Mutating an antibody Fv against a pilus formation protein

The target is a pilus formation protein N-terminal domain-containing protein from Pseudomonadota.

Target sequence: MLLPAAAQAQGTPRNFPESALRGKLVVTLPPHVTLNGKPDRLSPGARIHDTANLLVLSGGLVNQELVVNYVRDGHGLIHEVWILTPQEAALKRPVKPT

Starting Fv, numbered sequentially along each chain: VH: EVQLQESGPSLVKPSQTLSLTCSVTGDSITDGLWNWIRKFPGNKLEYMGYITSEDITDYNPSLESRISITRDTSKNQYYLQLNSVTTEDTATYFCARLDWKGTNIYWGQGTTLTVSS VL: QAVVTQESALTTSPGETVTLTCRSSTGAVTTSHQVNWVQEKPDHLFTGLIGGTSIRLPGVPARFSGSLIGDKAALTITGAQTEDEAIYFCALIYLNFWVFGGGTKLTVL

Predicted starting complex, target first:
């Protein structure tokens, strides 16, 4: 059945890695950010995707409060970020067990 | 069927805080995305912000210094607070729910709020 | 910032096909704008019609369709009915918020 694929091409939430976490990101002075109000950092090669899934520069996002899904690298730095549409933000993300 | 009902005062004085309640029936606010939208005199609509099922909020930048959206899952309600109102905040206020699977928007009936001396 | 522009008013007759448009001040409207169309009837009754540019929402009559035409988003009503007389708003996403158009008053004779 191919009908769901056509519907998913428009207005459909992206698929995110299962390891992705949800948070509120503010770029302060790249590579410095806050995540959920706490100081944090982007990795040197961090990628930030806008709601159209296009890459955007962190310098263009300074002082904007962004609802995101994100993944950290092996050093604990924020490595991949997706700025969410309202539809995507309505989806729950699994809380990562500690 | 999801239903949303706004409640709160119909009149607020300038410089005061506007507080509105959205009561939700037919679905739980523990799921979905819960919004506030207002319609000004002259038919202009403004998207104000939302709260998620995980208490993450996102606000229109034009309102960010004055707006707060909160919820109480035990009452199945969510709330709008707008500080330091002026006559420019006179509008009909709507709560609205966005379905995570698609684009289905369930609108409340609206409540008119006047800011006047 | 971005301004979303719609026709202020359109008139049609029962059975006619009418198309409402929605233009972005920033350039061509694309699927990335995730266009939404909503209907307002006289007593502040808002109903979602189209989401994601072209996806008809549950319970919305089949005569309503959404598309992109040229650089604009479009809502087409094929075989308009008298109960379709309403104000129609489009909304486009810019970064993380919807921006509404000014609304089109559709009169059905």
């Amino acid at each position: 059945m191919l009908l769901p694929a056509a519907a998913q091409a428009q207005g459909t939430p992206r698929n995110f890695p299962e390891s992705a976490l949800r948070g509120k990101l503010v770029v302060t002075l790249p590579p410095h950010v806050t995540l959920n109000g706490k100081p944090d950092r982007l990795s040197p090669g961090a990628r930030i995707h806008d709601t159209a899934n296009l890459l955007v520069l962190s310098g263009g996002l300074v002082n904007q409060e962004l609802v995101v899904n994100y993944v950290r690298d092996g050093h604990g730095l924020i490595h991949e970020v997706w700025i969410l549409t309202p539809q995507e933000a309505a989806l729950k993300r699994p809380v990562k067990p500690t | 069927e999801v239903q949303l009902q706004e409640s709160g005062p119909s009149l607020v004085k300038p410089s005061q805080t506007l507080s509105l309640t959205c009561s939700v029936t037919g679905d739980s606010i523990t799921d979905g995305l819960w919004n506030w939208i207002r319609k000004f005199p002259g038919n202009k609509l403004e998207y104000m912000g939302y709260i998620t099922s995980e208490d993450i909020t996102d606000y229109n930048p034009s309102l960010e210094s004055r707006i707060s959206i909160t919820r109480d899952t035990s009452k199945n309600q969510y709330y709008l607070q707008l500080n330091s109102v002026t006559t420019e905040d006179t509008a009909t206020y709507f709560c609205a729910r966005l379905d995570w699977k698609g684009t289905n928007i369930y609108w409340g009936q609206g409540t008119t709020l006047t800011v006047s001396s | 910032q971005a301004v979303v522009t719609q026709e202020s008013a359109l008139t049609t007759s029962p059975g006619e096909t009418v198309t409402l448009t929605c233009r972005s001040s920033t350039g061509a409207v694309t699927t990335s704008h995730q266009v939404n169309w909503v209907q307002e009837k006289p007593d502040h009754l808002f109903t979602g019609l189209i989401g994601g540019t072209s996806i008809r929402l549950p319970g919305v009559p089949a005569r309503f369709s959404g598309s992109l035409i040229g650089d604009k988003a479009a809502l087409t009503i094929t075989g308009a009915q008298t109960e379709d007389e309403a104000i129609y708003f489009c909304a486009l996403i810019y970064l993380n918020f919807w921006v509404f158009g000014g609304g089109t008053k559709l009169t059905v004779l």

All structures and binding effects described here are computed predictions, not laboratory measurements.

Round 1. VL Q34→L leaves predicted affinity about level, so the starting design remains the incumbent. The glutamine in CDR-L1 rests against target G11 and T85. The variant cannot be placed reliably on the target, so what leucine does there is unclear.

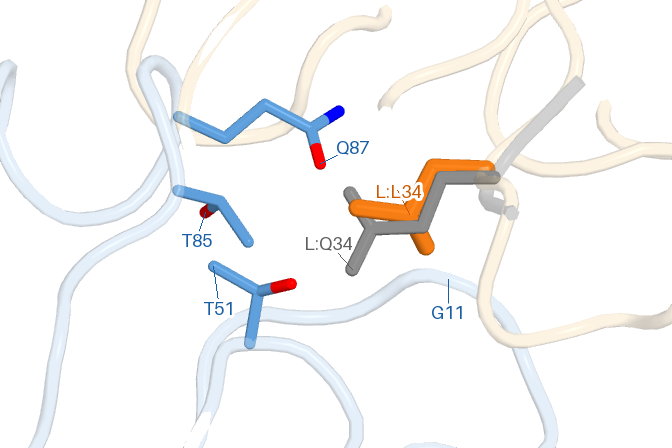
VL Q34→L near target G11, T51 and T85, with the old side chain in gray, the new one in orange and target residues in blue. These views use one predicted model apiece and draw its polar contacts as dashes; the text goes by what most predictions agree on, which may be fewer bonds.

Round 2. VH E54→R is predicted to diminish binding. This CDR-H2 glutamate lies against target K92 and hydrogen-bonds to the backbone of target R93. The variant's placement is uncertain, but a positive charge plausibly fits poorly among these basic residues.

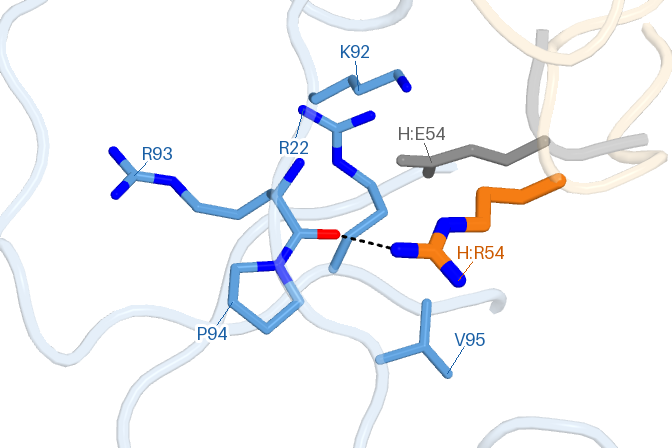
VH E54→R with target R22, K92 and R93.

Round 3. With VL L95→N, predicted affinity falls. The CDR-L3 leucine hydrogen-bonds through its backbone to target T51. Asparagine could in principle do the same, so the loss may reflect the missing hydrophobic side chain, though no dependable model of the complex confirms this.

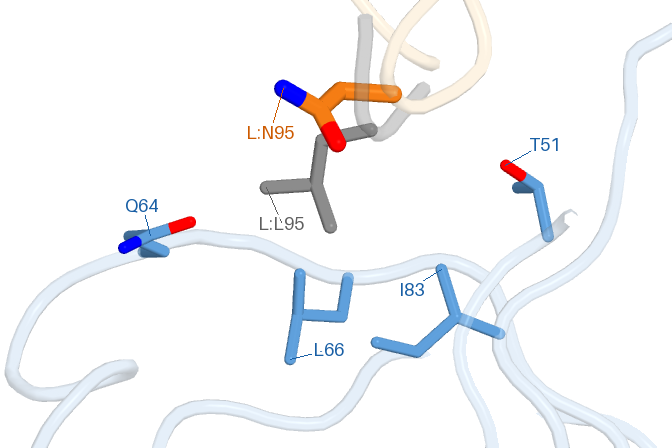
VL L95→N with target T51, L66 and I83.

Round 4. VH I56→R lowers predicted affinity. The isoleucine in CDR-H2 sits against R22 and V67 on the target's strands. Arginine would replace a compact nonpolar group with a positive charge beside another arginine, a likely mismatch, although its actual contacts are uncertain.

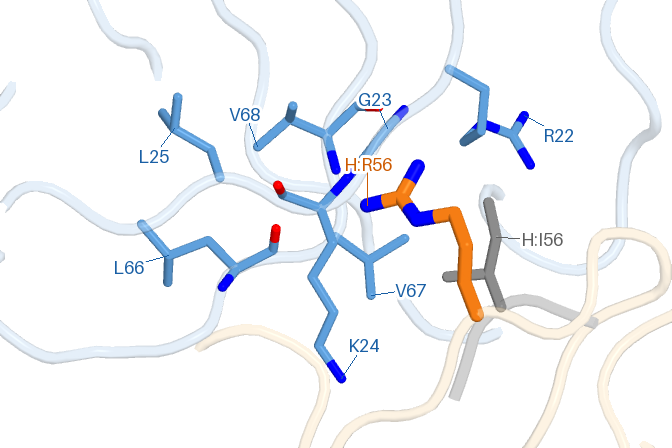
VH I56→R laid onto the earlier design's pose, with target R22, K24 and V67.

Round 5. VL I93→V makes little difference to predicted binding and is not kept. Both side chains touch target P86 from CDR-L3, so this slight shortening appears tolerated. New contacts elsewhere, including VH S53 against target K92, bring no clear benefit.

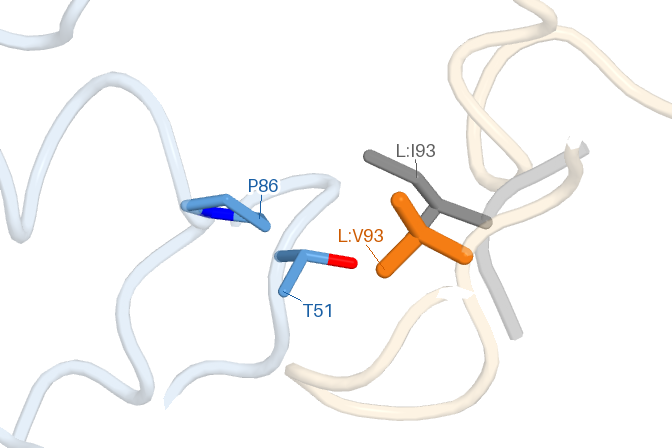
VL I93→V with target T51 and P86.

Round 6. VL I93→F is predicted to boost binding greatly, and the variant becomes the incumbent. Isoleucine touches only target P86, whereas phenylalanine also reaches target T51. Aromatic rings stack well against proline, and this one probably fills space that isoleucine and valine leave open. VL S32 gains hydrogen bonds to target D50 and T51, and VL N96 to the backbone of target E65, while VH Y50 leaves target A89.

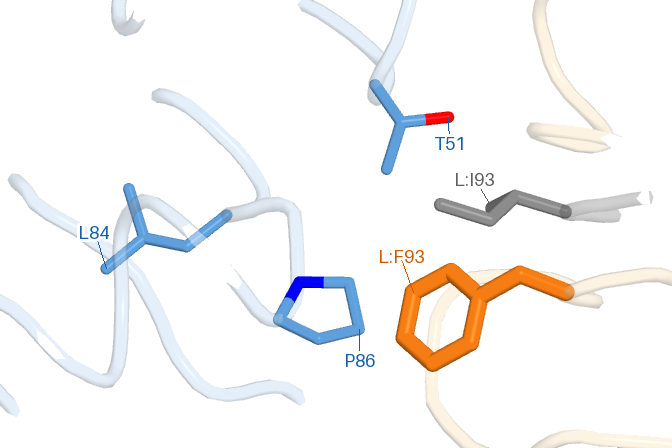
VL I93→F with target T51, L84 and P86.

Round 7. Under VH T30→I + VH D99→S + VL Y94→M, predicted affinity falls sharply. VH T30's backbone hydrogen bond to target K92 disappears, as does VL Y94's faint contact with target Q64. Neither residue at VH 99 holds a steady contact. VH E54 also loses its hold on target R22, K92 and R93, which may be costly, but no single mutation can be blamed.

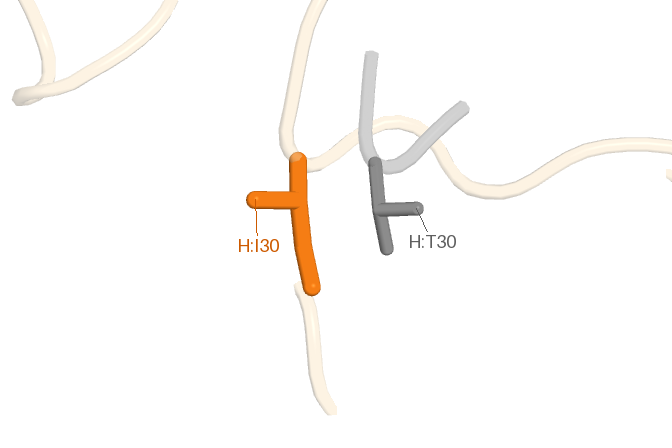
VH T30→I, with no target residue close enough to be drawn.

Round 8. VH L33→W + VL I55→Q + VL L57→D is predicted to diminish binding severely. Tryptophan meets the same target helix residues as leucine: P86, A89 and A90. VL 55 still only grazes target Q10 and G11, and VL 57 stays clear. VH T30 and E54 lose contact with target K92. The bulky ring may shift the fit, but its effect cannot be separated from the other mutations.

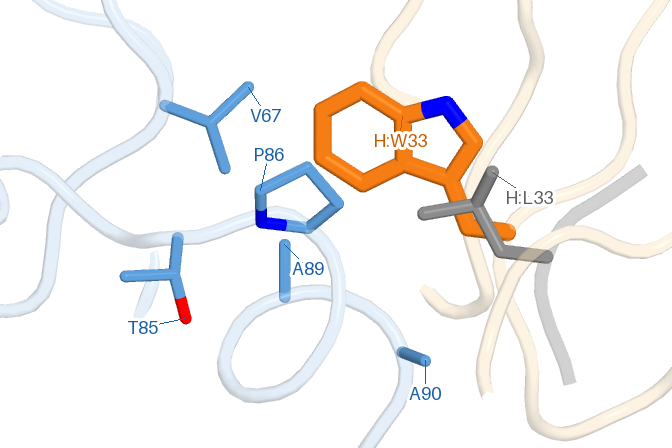
VH L33→W with target P86, A89 and A90.

Round 9. VL Y94→Q reduces predicted affinity. The tyrosine only brushes target Q64, and glutamine makes no lasting contact. Neighboring VL L95 comes away from target I83, and VH D58 ends up near the like-charged target E65, although VH D31 gains a salt bridge to target K92. The tyrosine may matter mainly by shaping CDR-L3.

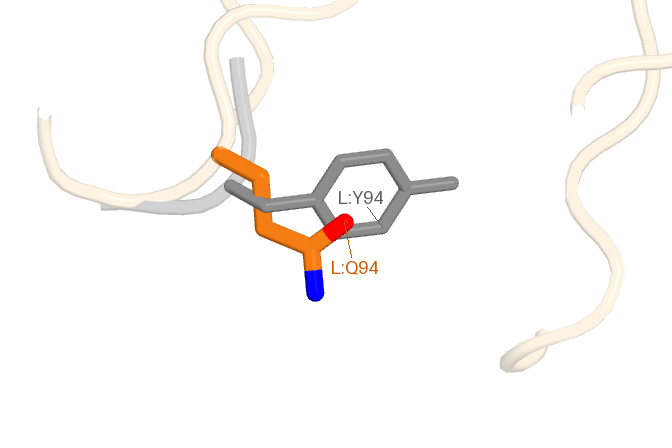
VL Y94→Q, with no target residue close enough to be drawn.

Round 10. Predicted affinity falls steeply with VL F93→G. Glycine removes the ring that spans target T51 and P86, and no reliable bound arrangement emerges. Taken with the similar showing of valine and isoleucine, this suggests that the position rewards a side chain large enough to reach both.

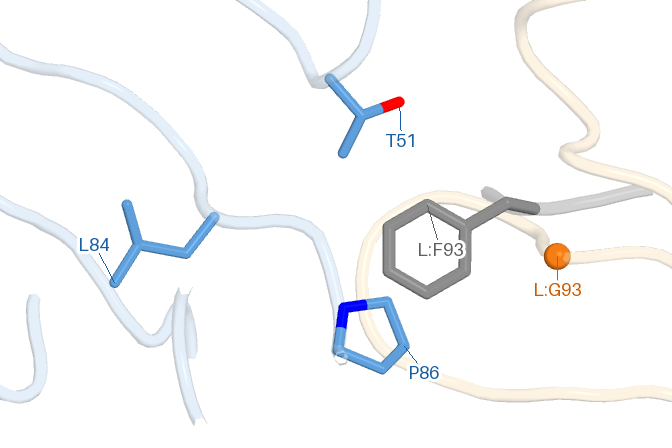
VL F93→G with target T51, L84 and P86.

Round 11. VL N96→Y is predicted to weaken binding. The CDR-L3 asparagine hydrogen-bonds to the backbone of target E65, while tyrosine instead lies along target Q64, E65 and L66. Broader contact apparently does not repay the lost bond, even with a new salt bridge between VH D31 and target K92.

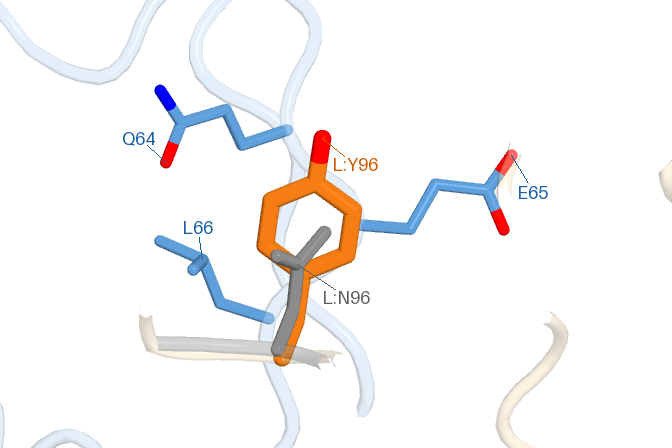
VL N96→Y with target Q64, E65 and L66.

Round 12. VH S53→P + VH W100→K + VL Q34→K brings a large fall in predicted affinity. Proline adds target A90 to serine's contact with target K92. VH 100 trades a light touch on target Q87 for equally light ones on A90 and L91. VL K34 still meets target T85, but nearby VL S32 loses its hydrogen bond to target D50. Lysines are costly to bury without acidic partners, which is a possible but untested explanation.

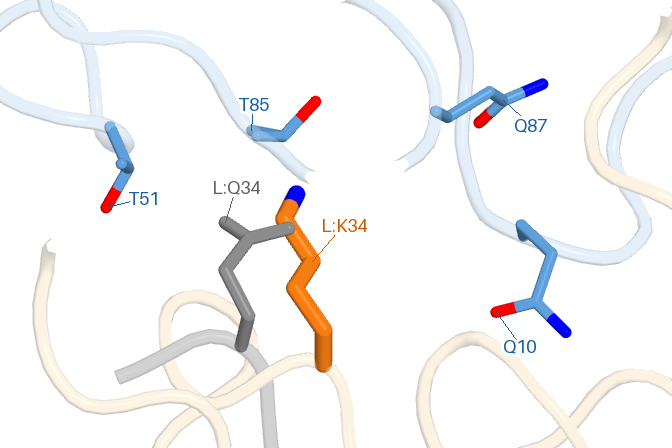
VL Q34→K with target Q10, T51, T85 and Q87.

Round 13. VL I55→T leaves predicted binding essentially unchanged, and the incumbent stays. The CDR-L2 isoleucine skims target Q10 and G11, while threonine hydrogen-bonds to the backbone of Q10. A bond at the rim competes with water, which may be why it adds so little.

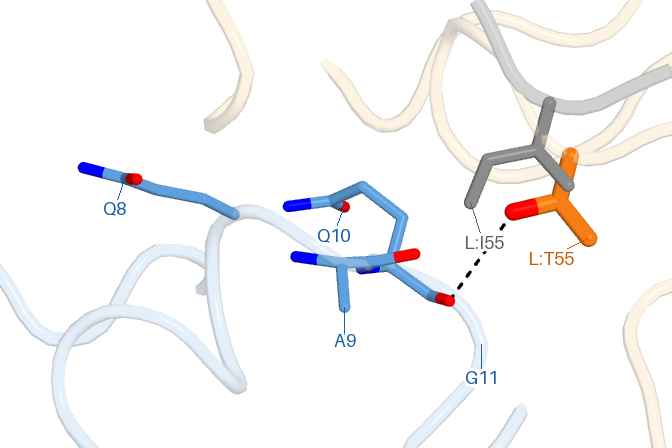
VL I55→T with target Q10 and G11.

Round 14. With VH S53→P + VH T57→D + VL Q34→L, predicted affinity rises, and all of these mutations pass into the new incumbent. Proline again touches target A90 and K92. Aspartate keeps threonine's backbone hydrogen bond to target K24 and turns the side-chain bond into a salt bridge. Leucine retains glutamine's contact with target T85 and adds T51. Each change looks chemically suitable, but none can take sole credit: the leucine was neutral alone in the starting design, and the proline was part of the unfavorable combination in round 12.

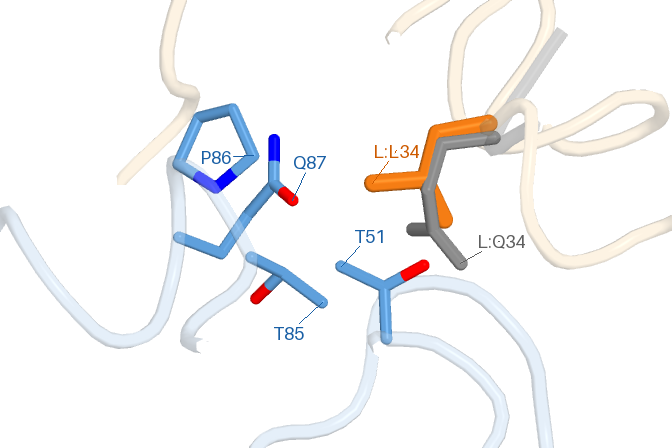
VL Q34→L with target T51, T85 and P86.

Round 15. VL S32→T is predicted to diminish binding drastically. This CDR-L1 serine hydrogen-bonds to target D50 and, through its backbone, to target T51. Threonine loses these bonds and leans on target A52 instead, while VL L34 slips from target T51 toward P86. The added methyl group probably prevents the close approach that the bonds require.

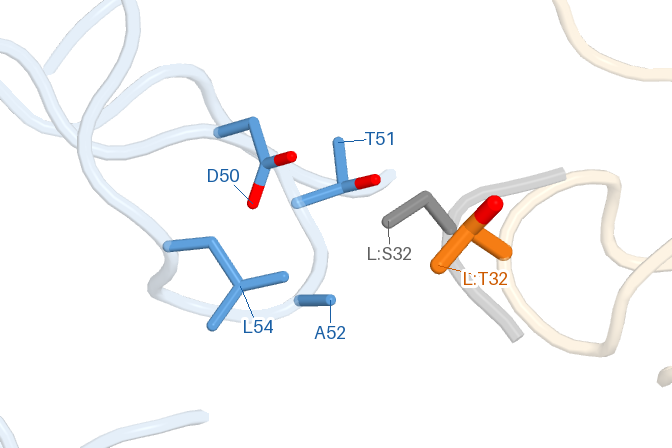
VL S32→T with target D50, T51 and A52.

Round 16. VH L33→D sends predicted affinity far down. The CDR-H1 leucine covers target P86, A89 and A90, a nonpolar helix face with no side chain to offset a charge. The variant has no trustworthy placement, but the cost of burying an aspartate there is a likely cause.

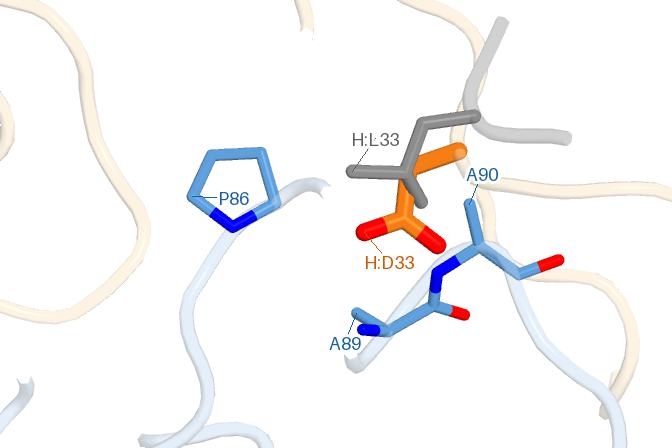
VH L33→D laid onto the earlier design's pose, with target P86, A89 and A90.

Round 17. VH D58→I is predicted to boost binding substantially and is kept. The CDR-H2 aspartate sits against target E65, pairing like charges. Isoleucine keeps that contact without the repulsion and also reaches target V67. VH T52 joins it on that valine, and VH E54 regains target K92. Charge relief and better hydrophobic contact probably both contribute.

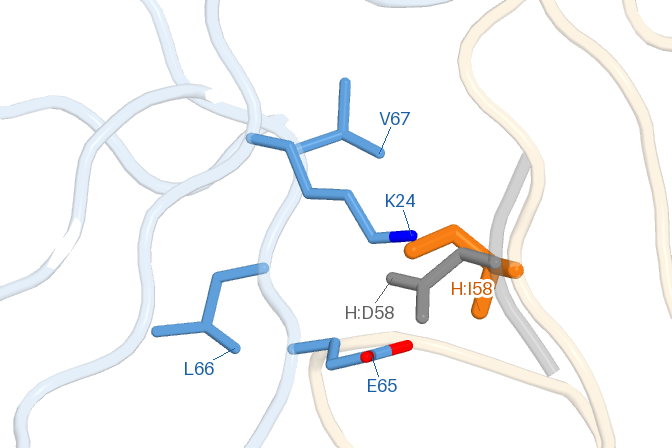
VH D58→I with target K24, E65 and V67.

The best design overall is the round 17 incumbent, carrying VH S53→P + VH T57→D + VH D58→I + VL Q34→L + VL I93→F. Its predicted affinity is far above that of the starting design, and its interface is modelled with confidence.

Final sequences: VH: EVQLQESGPSLVKPSQTLSLTCSVTGDSITDGLWNWIRKFPGNKLEYMGYITPEDIDIYNPSLESRISITRDTSKNQYYLQLNSVTTEDTATYFCARLDWKGTNIYWGQGTTLTVSS VL: QAVVTQESALTTSPGETVTLTCRSSTGAVTTSHLVNWVQEKPDHLFTGLIGGTSIRLPGVPARFSGSLIGDKAALTITGAQTEDEAIYFCALFYLNFWVFGGGTKLTVL

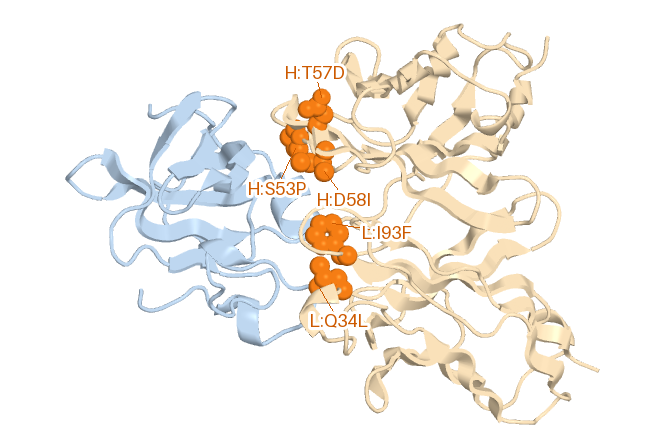
The whole final complex, with the target in pale blue, the binder in pale orange and side chains that differ from the start as orange spheres.

The predictions favor nonpolar cover for the target helix at P86, A89 and A90. That means leucine at VH 33 and an aromatic ring at VL 93 spanning target P86 and T51, with VL W98 also against the proline. A second hydrophobic contact centers on target V67, where VH I58 is preferred to an acid beside target E65.

Along the target's basic stretch of R22, K24 and K92, the predictions favor acidic partners, with isoleucine retained at VH 56. VH E54 pairs with target R22, and VH D57 with target K24, although the aspartate was never tested alone. Small polar residues suit the target's loops, with VL S32 bonding to D50 and T51, and VL N96 to the backbone of E65. VL Y94 and L95 also appear worth keeping.

The changes to avoid, by these predictions, are arginine at VH 54 or 56, an acid at VH 33, loss of the side chain at VL 93, and added bulk at VL 32 or 96 that displaces their hydrogen bonds.